# Tuning an antibody Fv against a PadR family regulator

A glutamate sits on a loop of our target, a PadR family transcriptional regulator, with an aspartate right beside it. The starting antibody Fv gathers its VH loops around this acidic spot, while VL faces a neighboring surface that mixes positive and negative charges.

Target sequence: MKQRIKPFLPLSPASLHILLALAAEDLHGYGIMQEIARQSAGQYKIGPGTLYDNLKKLVGQGLVEETASRSATSDPRRRYYRLKALGRGVLVADIKRLTGVLREARTRLRVLKPRRA

Starting Fv: VH: DVQLQESGPSLVKPSQTLSLTCSVTGDSVTSLRDSWIRKFPGNRLEYMGFVQFYGNPYYNPSLKSRISITRDTSKNQYYLDLNSVTTEDTATYYCANNKLMYWGQGTLVTVSA VL: DIVLTQSPATLSVTPGNSVSLSCRASQSLDDYLHWYQQKSHESPRLLIKYASLSESGIPSRFSGSGSGTDFTLSINSVETEDFGMYFCQQGESKPYTFGGGTKLEIK

This is the structural model for those sequences.
């Protein structure tokens, strides 16, 4: 069955980083925040409110799901999340789009540099 | 790339604790999930459990009261302790990380009186 | 626990021919099914993740298909280095489980 990816592109920065963090491992919300900070070398530190709003959206869209595993606690911050097949496809497609953006940017910045410097 | 290597005793007596170490080396991304898997005689594989960088360990319910998986991030090592072993715990033990992407070589542990 | 049934238990093949290995799950896995190769005296090696995604460095003759409960690993034009054990593994729900394996051997 073909996956319908185009309606999800481009990903917002928050959604992109959440999906990228979950590509590395199934994570709870605090773990997602830490992994986003680690993957971005501290340049992006998502706040809890933005995180959980985006997780709710991504779950509703079928890109992410909560796992069935439960700890002894009921703390919602300890619910684990993982990518679904659609989420993996959307992430790959957005990386391809960004690769094109990066290629275009490199061309234009090289053209803008003074050659006589 | 990542390399994993199991170490520990190859022979353990019944009722004792089996203790193994996984040493992780190589130029790699941070290991986020560190797992133990065993292979019984007859090629049956069992997923024993894992420890996570950002979370709590998970143990297969079949082993829950006997198993402990821990890590020492400063040494890039993680550990398996399996209590109260019997001859049915004789197996080759593997460590693996990052959703079983990289595996150690395996170490045979025999439980015998 | 989710039971994975692999068939056949042993598959004899002449190099150059193509084969398919079956993995059937006792309940739906969506695409959380992974394939491993284990040769004699070696550790398992991840071949295919999420039913159909080849791991980096895996020869293109290996491919995976299926979803839900029926999954297939295909090897197009088997080479002599491909002989060994093949395991499927489900990551849908804990405890994660493995199939009993298919032994691929020279005919």
């Amino acid at each position: 069955m073909k996956q319908r990816i185009k309606p999800f592109l481009p990903l917002s920065p928050a959604s992109l980083h959440i999906l990228l963090a979950l590509a590395a491992e199934d994570l709870h919300g605090y773990g997602i925040m830490q992994e986003i900070a680690r993957q971005s070398a501290g340049q992006y530190k998502i706040g809890p409110g933005t995180l959980y709003d985006n997780l709710k959206k991504l779950v509703g869209q079928g890109l992410v799901e909560e796992t069935a595993s439960r700890s002894a606690t009921s703390d919602p911050r300890r619910r684990y999340y993982r990518l679904k097949a659609l989420g993996r496809g959307v992430l790959v497609a957005d990386i391809k789009r960004l690769t094109g953006v990066l290629r275009e940017a490199r061309t234009r910045l090289r053209v803008l540099k003074p050659r006589r410097a | 790339d990542v390399q994993l290597q199991e170490s520990g005793p190859s022979l353990v007596k019944p009722s004792q604790t089996l203790s193994l170490t996984c040493s992780v080396t190589g130029d790699s991304v941070t290991s986020l999930r560190d797992s133990w898997i065993r292979k019984f005689p007859g090629n049956r594989l069992e997923y024993m459990g894992f420890v996570q960088f950002y979370g709590n360990p998970y143990y297969n319910p079949s082993l829950k009261s006997r198993i402990s998986i821990t890590r020492d991030t400063s040494k890039n090592q993680y550990y398996l302790d399996l209590n109260s072993v019997t001859t049915e715990d004789t197996a080759t033990y593997y460590c693996a990380n990052n959703k079983l992407m990289y595996w150690g070589q395996g170490t045979l542990v025999t439980v015998s009186a | 626990d989710i039971v994975l049934t692999q068939s056949p238990a042993t598959l004899s093949v002449t190099p150059g021919n193509s084969v398919s290995l079956s993995c059937r799950a006792s309940q739906s896995l969506d695409d959380y099914l992974h394939w491993y190769q284990q040769k004699s005296h070696e550790s398992p090696r991840l071949l295919i993740k999420y039913a159909s995604l080849s791991e980096s460095g895996i020869p293109s003759r290996f491919s995976g298909s299926g979803s839900g409960t029926d999954f297939t690993l295909s090897i197009n034009s088997v080479e002599t280095e491909d002989f060994g054990m093949y395991f499927c593994q489900q990551g849908e729900s804990k405890p994660y489980t493995f199939g009993g394996g298919t032994k691929l051997e020279i005919k």

Every structure and binding effect here is computed, not measured. Residues are numbered sequentially along each chain, without an antibody numbering scheme. Each variant is built on, and compared with, the best design so far, which we call the parent sequence.

## VH p.Lys99Met

VH p.Lys99Met is a large predicted loss for binding. In the parent sequence, this CDR-H3 lysine lies against the loop glutamate, target Glu25, and forms a salt bridge with target Asp26. Methionine has similar reach but no charge, so the likely cost is a positive partner for the acidic loop. The variant has no reliable modeled pose, which leaves its contacts unknown. Lys99 stays.

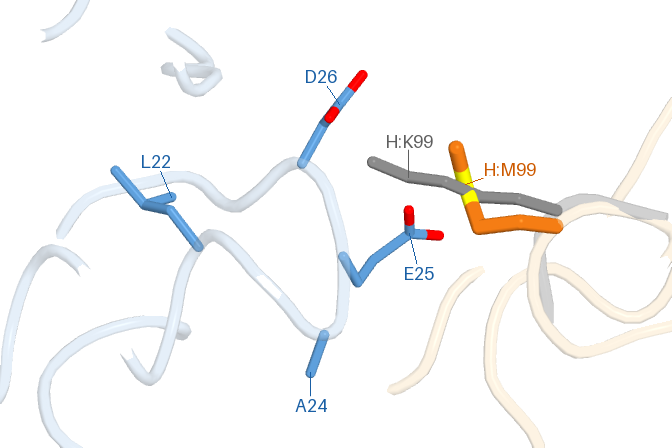
VH p.Lys99Met overlaid on the parent pose, with the old side chain in gray, the new one in orange, and target Leu22, Ala24, Glu25 and Asp26 in blue. Only one of the repeated predictions is pictured each time, with dashes for its possible hydrogen bonds; the text goes by what most predictions agree on, which may be fewer bonds.

## VH p.Tyr54Asp

The modeled complex suggests that VH p.Tyr54Asp loosens binding relative to the parent sequence. Tyr54, in CDR-H2, rests on target Leu27, Gly31, Gln34 and Glu35. It also hydrogen bonds to Glu35 and, through its backbone, to target His28.

Aspartate manages only a hydrogen bond to His28, and the bonds from VH Thr30 to target Arg38 and from VH Gln52 to target Glu25 disappear. New packing by VH Phe53 and Lys99 apparently cannot make up the difference, and the tyrosine is retained.

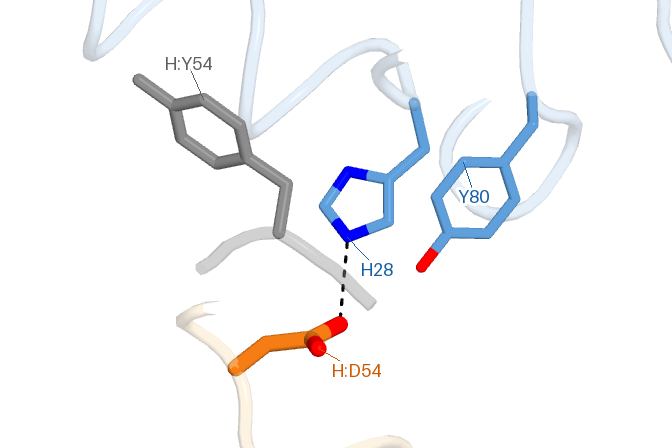
VH p.Tyr54Asp near target His28 and Tyr80, with the parent overlaid on the variant's pose.

## VH p.Tyr54Phe

VH p.Tyr54Phe probably impairs binding severely. Phenylalanine keeps the ring but lacks the hydroxyl that can bond to target Glu35, and the Fv can no longer be placed on the target with confidence. Since even aspartate costs less, a ring alone seems insufficient here, and a polar group may matter too. The parent sequence stands.

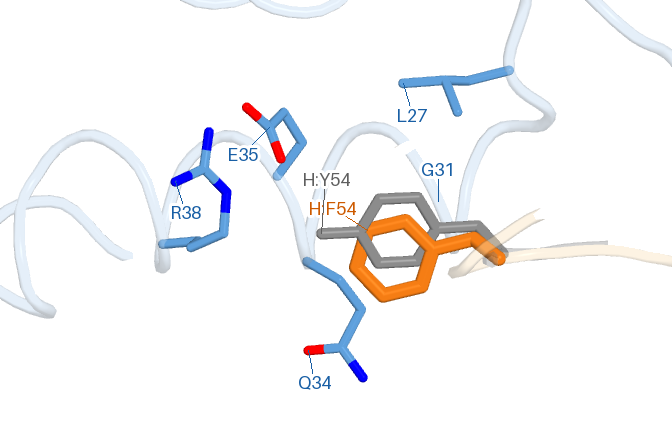
VH p.Tyr54Phe with target Leu27, Gly31, Gln34, Glu35 and Arg38.

## VH p.Gln52Leu

Against the target, the VH p.Gln52Leu form is predicted to perform far worse than the parent sequence. This CDR-H2 glutamine hydrogen bonds to target Glu25 and to the backbone of Asp26. No dependable pose emerges for the variant, but a leucine side chain can make neither bond, and it would plausibly leave the loop's polar groups without a partner. The mutation is dropped.

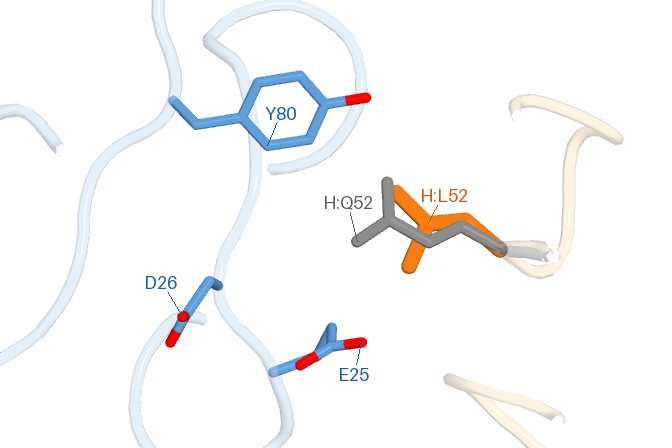
VH p.Gln52Leu overlaid on the parent pose, with target Glu25, Asp26 and Tyr80.

## VH p.Leu32Arg

If you make VH p.Leu32Arg in this binder, predicted binding goes down sharply. Leu32, in CDR-H1, nestles against target Ala24 and Glu25. Arginine might seem a natural partner for the glutamate, yet it only grazes it. VH Gln52 also loses its hydrogen bond to Glu25, and VH Lys99 and Thr30 lose packing. A long, charged side chain apparently disturbs an already well-occupied site, so Leu32 remains.

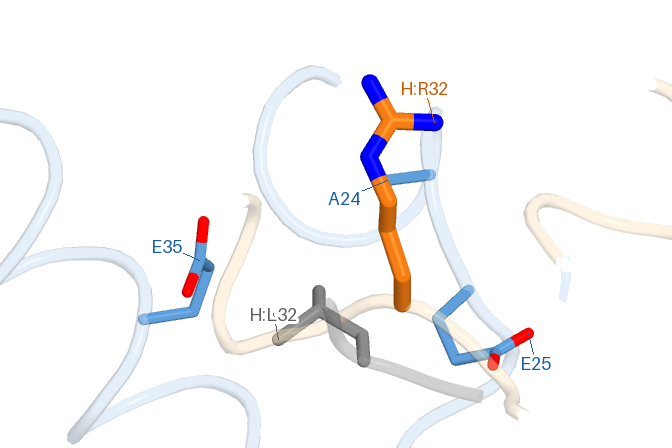
VH p.Leu32Arg with target Ala24, Glu25 and Glu35.

## VL p.Tyr50Ser

If VL p.Tyr50Ser is engineered into this binder, the target is expected to find it a much looser partner. Tyr50, in CDR-L2, lies against target Arg88 on a helix. Aromatic rings offer arginine a broad, electron-rich surface, which serine is presumably too small to replace. The variant's pose is too uncertain to confirm this, and the mutation is not kept.

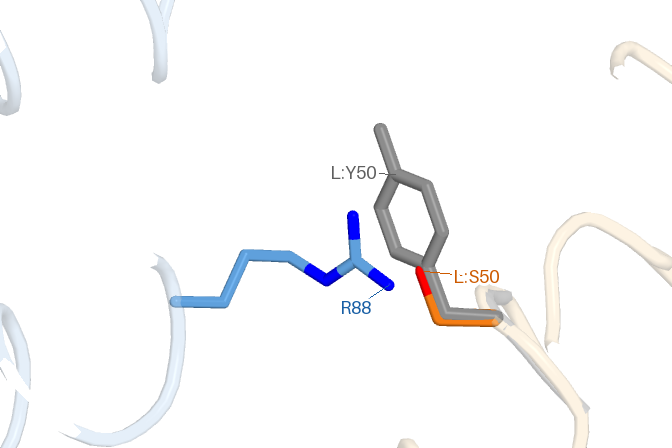
VL p.Tyr50Ser overlaid on the parent pose, beside target Arg88.

## VH p.Thr30Glu

VH p.Thr30Glu is a loss for computed binding. The CDR-H1 threonine touches target Arg38 and hydrogen bonds to it. Glutamate could in principle form a salt bridge there, but it finds no lasting contact with the target. VH Leu32 also slips off target Ala24, and VH Gln52 loses its bond to Glu25. Opposite charges seem to help only when the geometry brings them together. Thr30 stays.

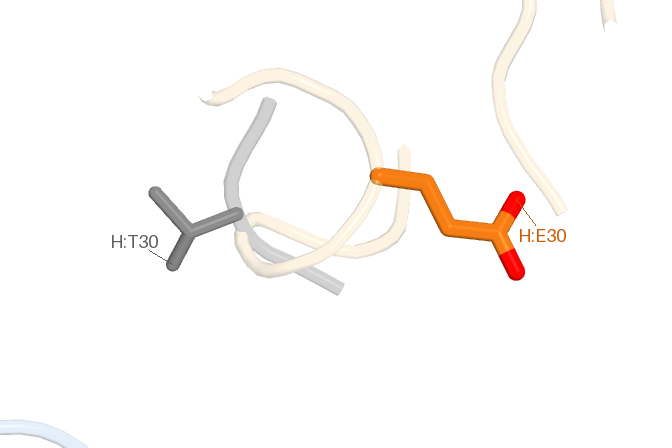
VH p.Thr30Glu, with the parent overlaid on the variant's pose.

## VH p.Asn56Asp

The modeled complex suggests that VH p.Asn56Asp tightens binding relative to the parent sequence. The CDR-H2 asparagine only brushes target Tyr80, whereas aspartate settles against Ser74 in a target loop. The two side chains are nearly the same size, and a short carboxylate may suit this stretch, where serine and threonine offer hydrogen bond donors. This variant becomes the parent sequence.

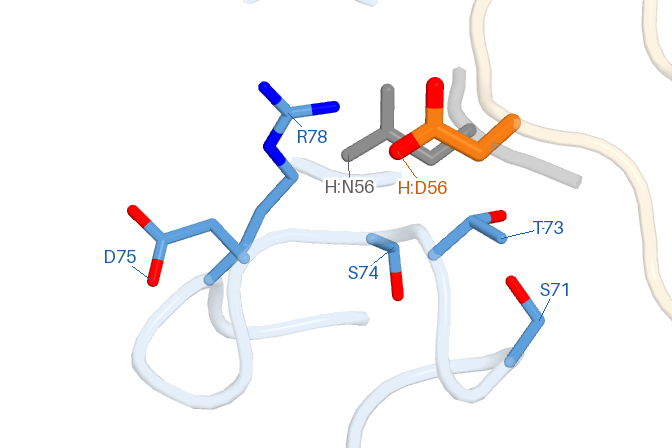
VH p.Asn56Asp with target Ser71, Thr73, Ser74, Asp75 and Arg78.

## VL p.Tyr50Arg

VL p.Tyr50Arg probably impairs binding by a wide margin. It replaces the ring lying against target Arg88 with a positive charge, and the variant yields no trustworthy pose. Repulsion may contribute, but neutral serine also fares badly, so the missing aromatic surface is the simpler shared explanation. Tyr50 is retained.

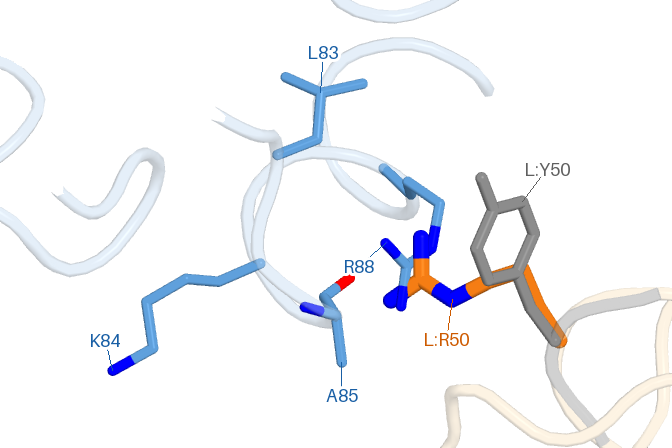
VL p.Tyr50Arg overlaid on the parent pose, with target Leu83, Lys84, Ala85 and Arg88.

## VL p.Tyr32Arg

Against the target, the VL p.Tyr32Arg form is predicted to perform better than the parent sequence. The CDR-L1 tyrosine hydrogen bonds to target Glu65, Arg82 and the backbone of Leu83, while leaning on Arg82. Arginine preserves the packing and the backbone bond, and now forms a salt bridge with Glu65. Nearby, VL Asp30 gains a hydrogen bond to the backbone of target Ala85.

These gains seem to outweigh the cost of placing a positive charge near target Arg82 and Arg88. VL Arg32 joins VH Asp56 in the parent sequence.

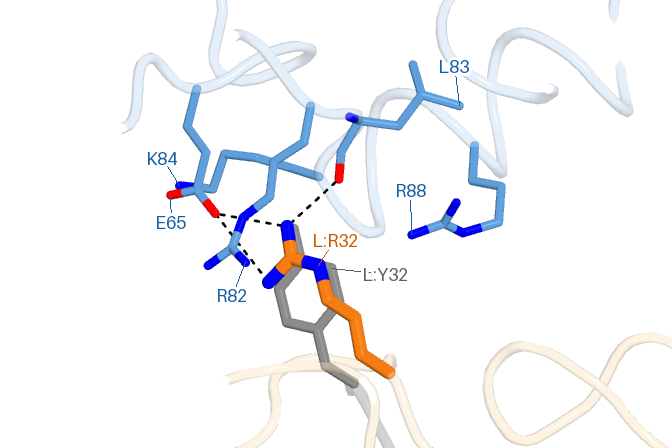
VL p.Tyr32Arg with target Glu65, Arg82, Leu83, Lys84 and Arg88.

## VH p.Leu32Gly

Make VH p.Leu32Gly, and modeled binding goes down. Glycine gives up leucine's packing against target Ala24 and Glu25, leaving only a faint touch on Glu25. VH Arg33 and Lys99 pick up hydrogen bonds involving backbone atoms. However, VH Tyr54 loses its bond to target Glu35, and Lys99 loses the salt bridge it makes with Glu25 in the current parent.

Taken with the arginine result, this suggests a preference for a medium-sized nonpolar side chain. The leucine is kept.

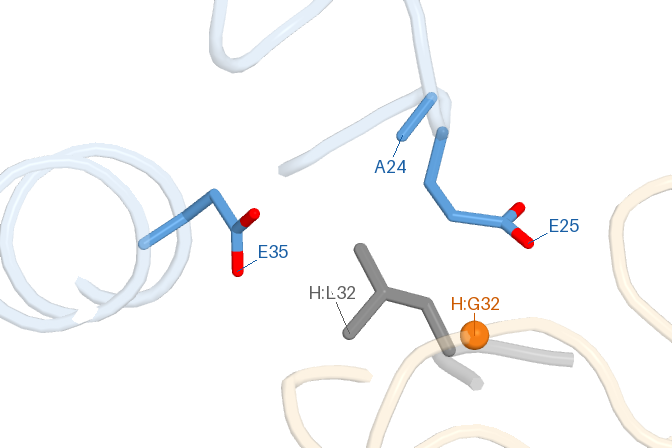
VH p.Leu32Gly with target Ala24, Glu25 and Glu35.

## VH p.Asp56Glu

With VH p.Asp56Glu engineered in, the target is expected to find this binder a far looser partner. Glutamate hydrogen bonds to target Ser74, where aspartate rests, but the Fv as a whole moves. VH Leu32 comes away from target Glu25, and VH Tyr54 loses its backbone bond to His28 and its contact with Gln34. VH Phe53 and Lys99 gain some packing.

The charge is unchanged, so the extra methylene is the likely cause of the rearrangement. Asp56 carries forward.

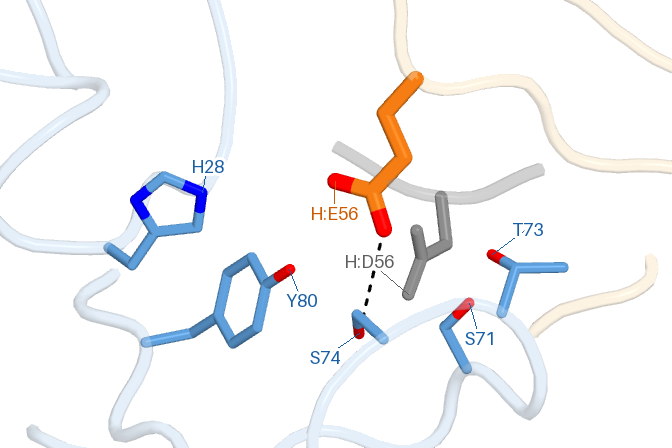
VH p.Asp56Glu with target His28, Ser71, Thr73, Ser74 and Tyr80.

## VH p.Leu32Ser, VH p.Tyr54His and VL p.Tyr50Val

Together, VH p.Leu32Ser, VH p.Tyr54His and VL p.Tyr50Val are a large predicted loss for binding. Serine holds no stable contact where leucine meets target Ala24 and Glu25. Histidine keeps the backbone bond to target His28 and both touches and hydrogen bonds to Gln34, but lacks tyrosine's contacts with Leu27, Gly31 and Glu35. Valine still reaches target Arg88.

The Fv also changes position. Thinner VH packing is a plausible cause, though no single mutation can be blamed, and none is adopted.

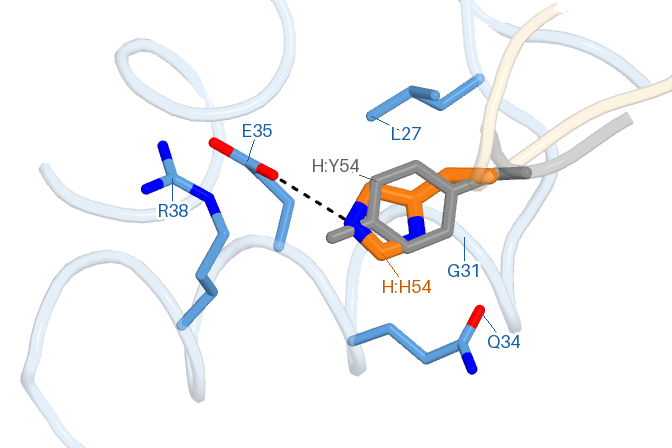
VH p.Tyr54His with target Leu27, Gly31, Gln34, Glu35 and Arg38.

## VH p.Phe53Tyr, VL p.Glu55Val and VL p.Glu92Asp

The modeled complex suggests that combining VH p.Phe53Tyr, VL p.Glu55Val and VL p.Glu92Asp tightens binding relative to the parent sequence. Neither VH position 53 in CDR-H2 nor VL position 55 in CDR-L2 engages the target consistently, before or after. In CDR-L3, aspartate reproduces glutamate's salt bridge and backbone hydrogen bond to target Arg82. The contacts do not explain the gain, so the credit belongs to the set, and all three are carried forward.

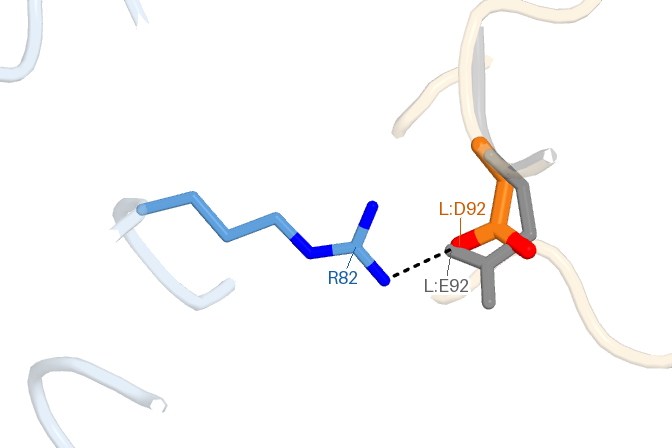
VL p.Glu92Asp beside target Arg82.

## VL p.Asp31Asn, VL p.Arg32Ser and VL p.Tyr96Lys

The combination of VL p.Asp31Asn, p.Arg32Ser and p.Tyr96Lys probably impairs binding heavily. In the parent sequence, Asp31 in CDR-L1 touches target Ala85 and forms a salt bridge with Arg88, while VL Arg32 pairs with target Glu65. Tyr96, in CDR-L3, only skims target Arg70.

The variant has no convincing pose. Removing the CDR-L1 charges could account for that, as could a lysine near Arg70, but the effects cannot be separated. The parent sequence is unchanged.

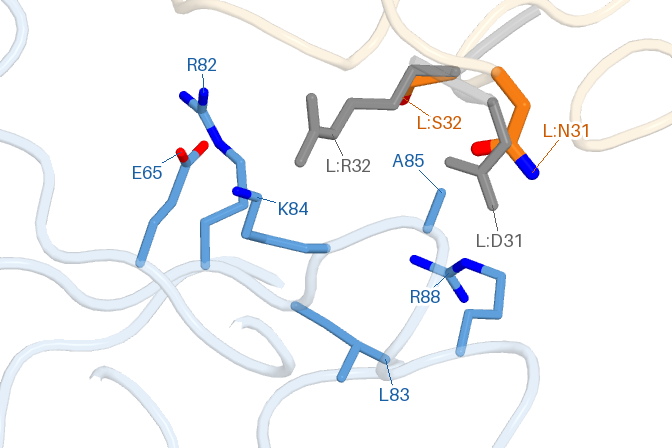
VL p.Arg32Ser and p.Asp31Asn with target Glu65, Arg82, Leu83, Lys84, Ala85 and Arg88.

## The resulting Fv

The best design carries VH p.Phe53Tyr and p.Asn56Asp, plus VL p.Tyr32Arg, p.Glu55Val and p.Glu92Asp. It is predicted to bind far better than the starting Fv, and its interface is modeled with confidence.

Final Fv: VH: DVQLQESGPSLVKPSQTLSLTCSVTGDSVTSLRDSWIRKFPGNRLEYMGFVQYYGDPYYNPSLKSRISITRDTSKNQYYLDLNSVTTEDTATYYCANNKLMYWGQGTLVTVSA VL: DIVLTQSPATLSVTPGNSVSLSCRASQSLDDRLHWYQQKSHESPRLLIKYASLSVSGIPSRFSGSGSGTDFTLSINSVETEDFGMYFCQQGDSKPYTFGGGTKLEIK

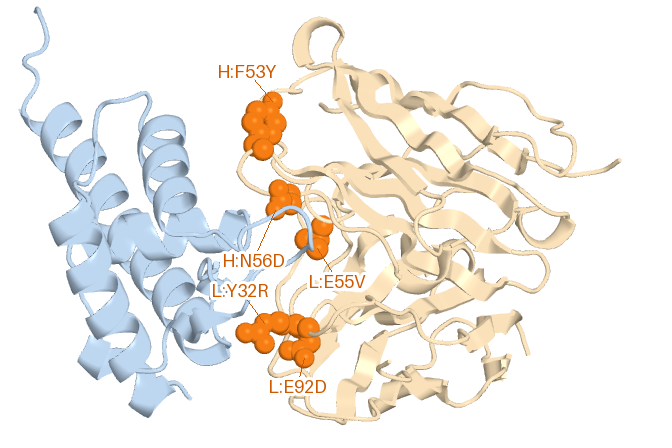
The final complex, with the target in pale blue, the Fv in pale orange, and side chains that differ from the start as orange spheres.

## What this target wants from a binder

Around target Glu25, the predictions favor positive side chains at VH Arg33 and Lys99, with nonpolar packing from VH Leu32. They also favor polar glutamine over leucine at VH 52, although it is not among the final model's main contacts. VH 54 does best as tyrosine, offering both a ring and a hydroxyl near target Glu35. VH 56 prefers the short acid aspartate, which hydrogen bonds to target Thr73 and Ser74 in the final complex.

In VL, the predictions favor matched charges: Arg32 for target Glu65, Asp31 for target Arg88, and an acid at position 92 for target Arg82. They also favor the aromatic ring of VL Tyr50 against Arg88.

The models argue against stripping charge or hydrogen bonding from the partners of the acidic loop, replacing VH Tyr54 or VL Tyr50, shrinking or charging VH Leu32, and lengthening VH Asp56. They also caution against adding a charge, such as glutamate at VH 30, merely because an opposite one lies nearby.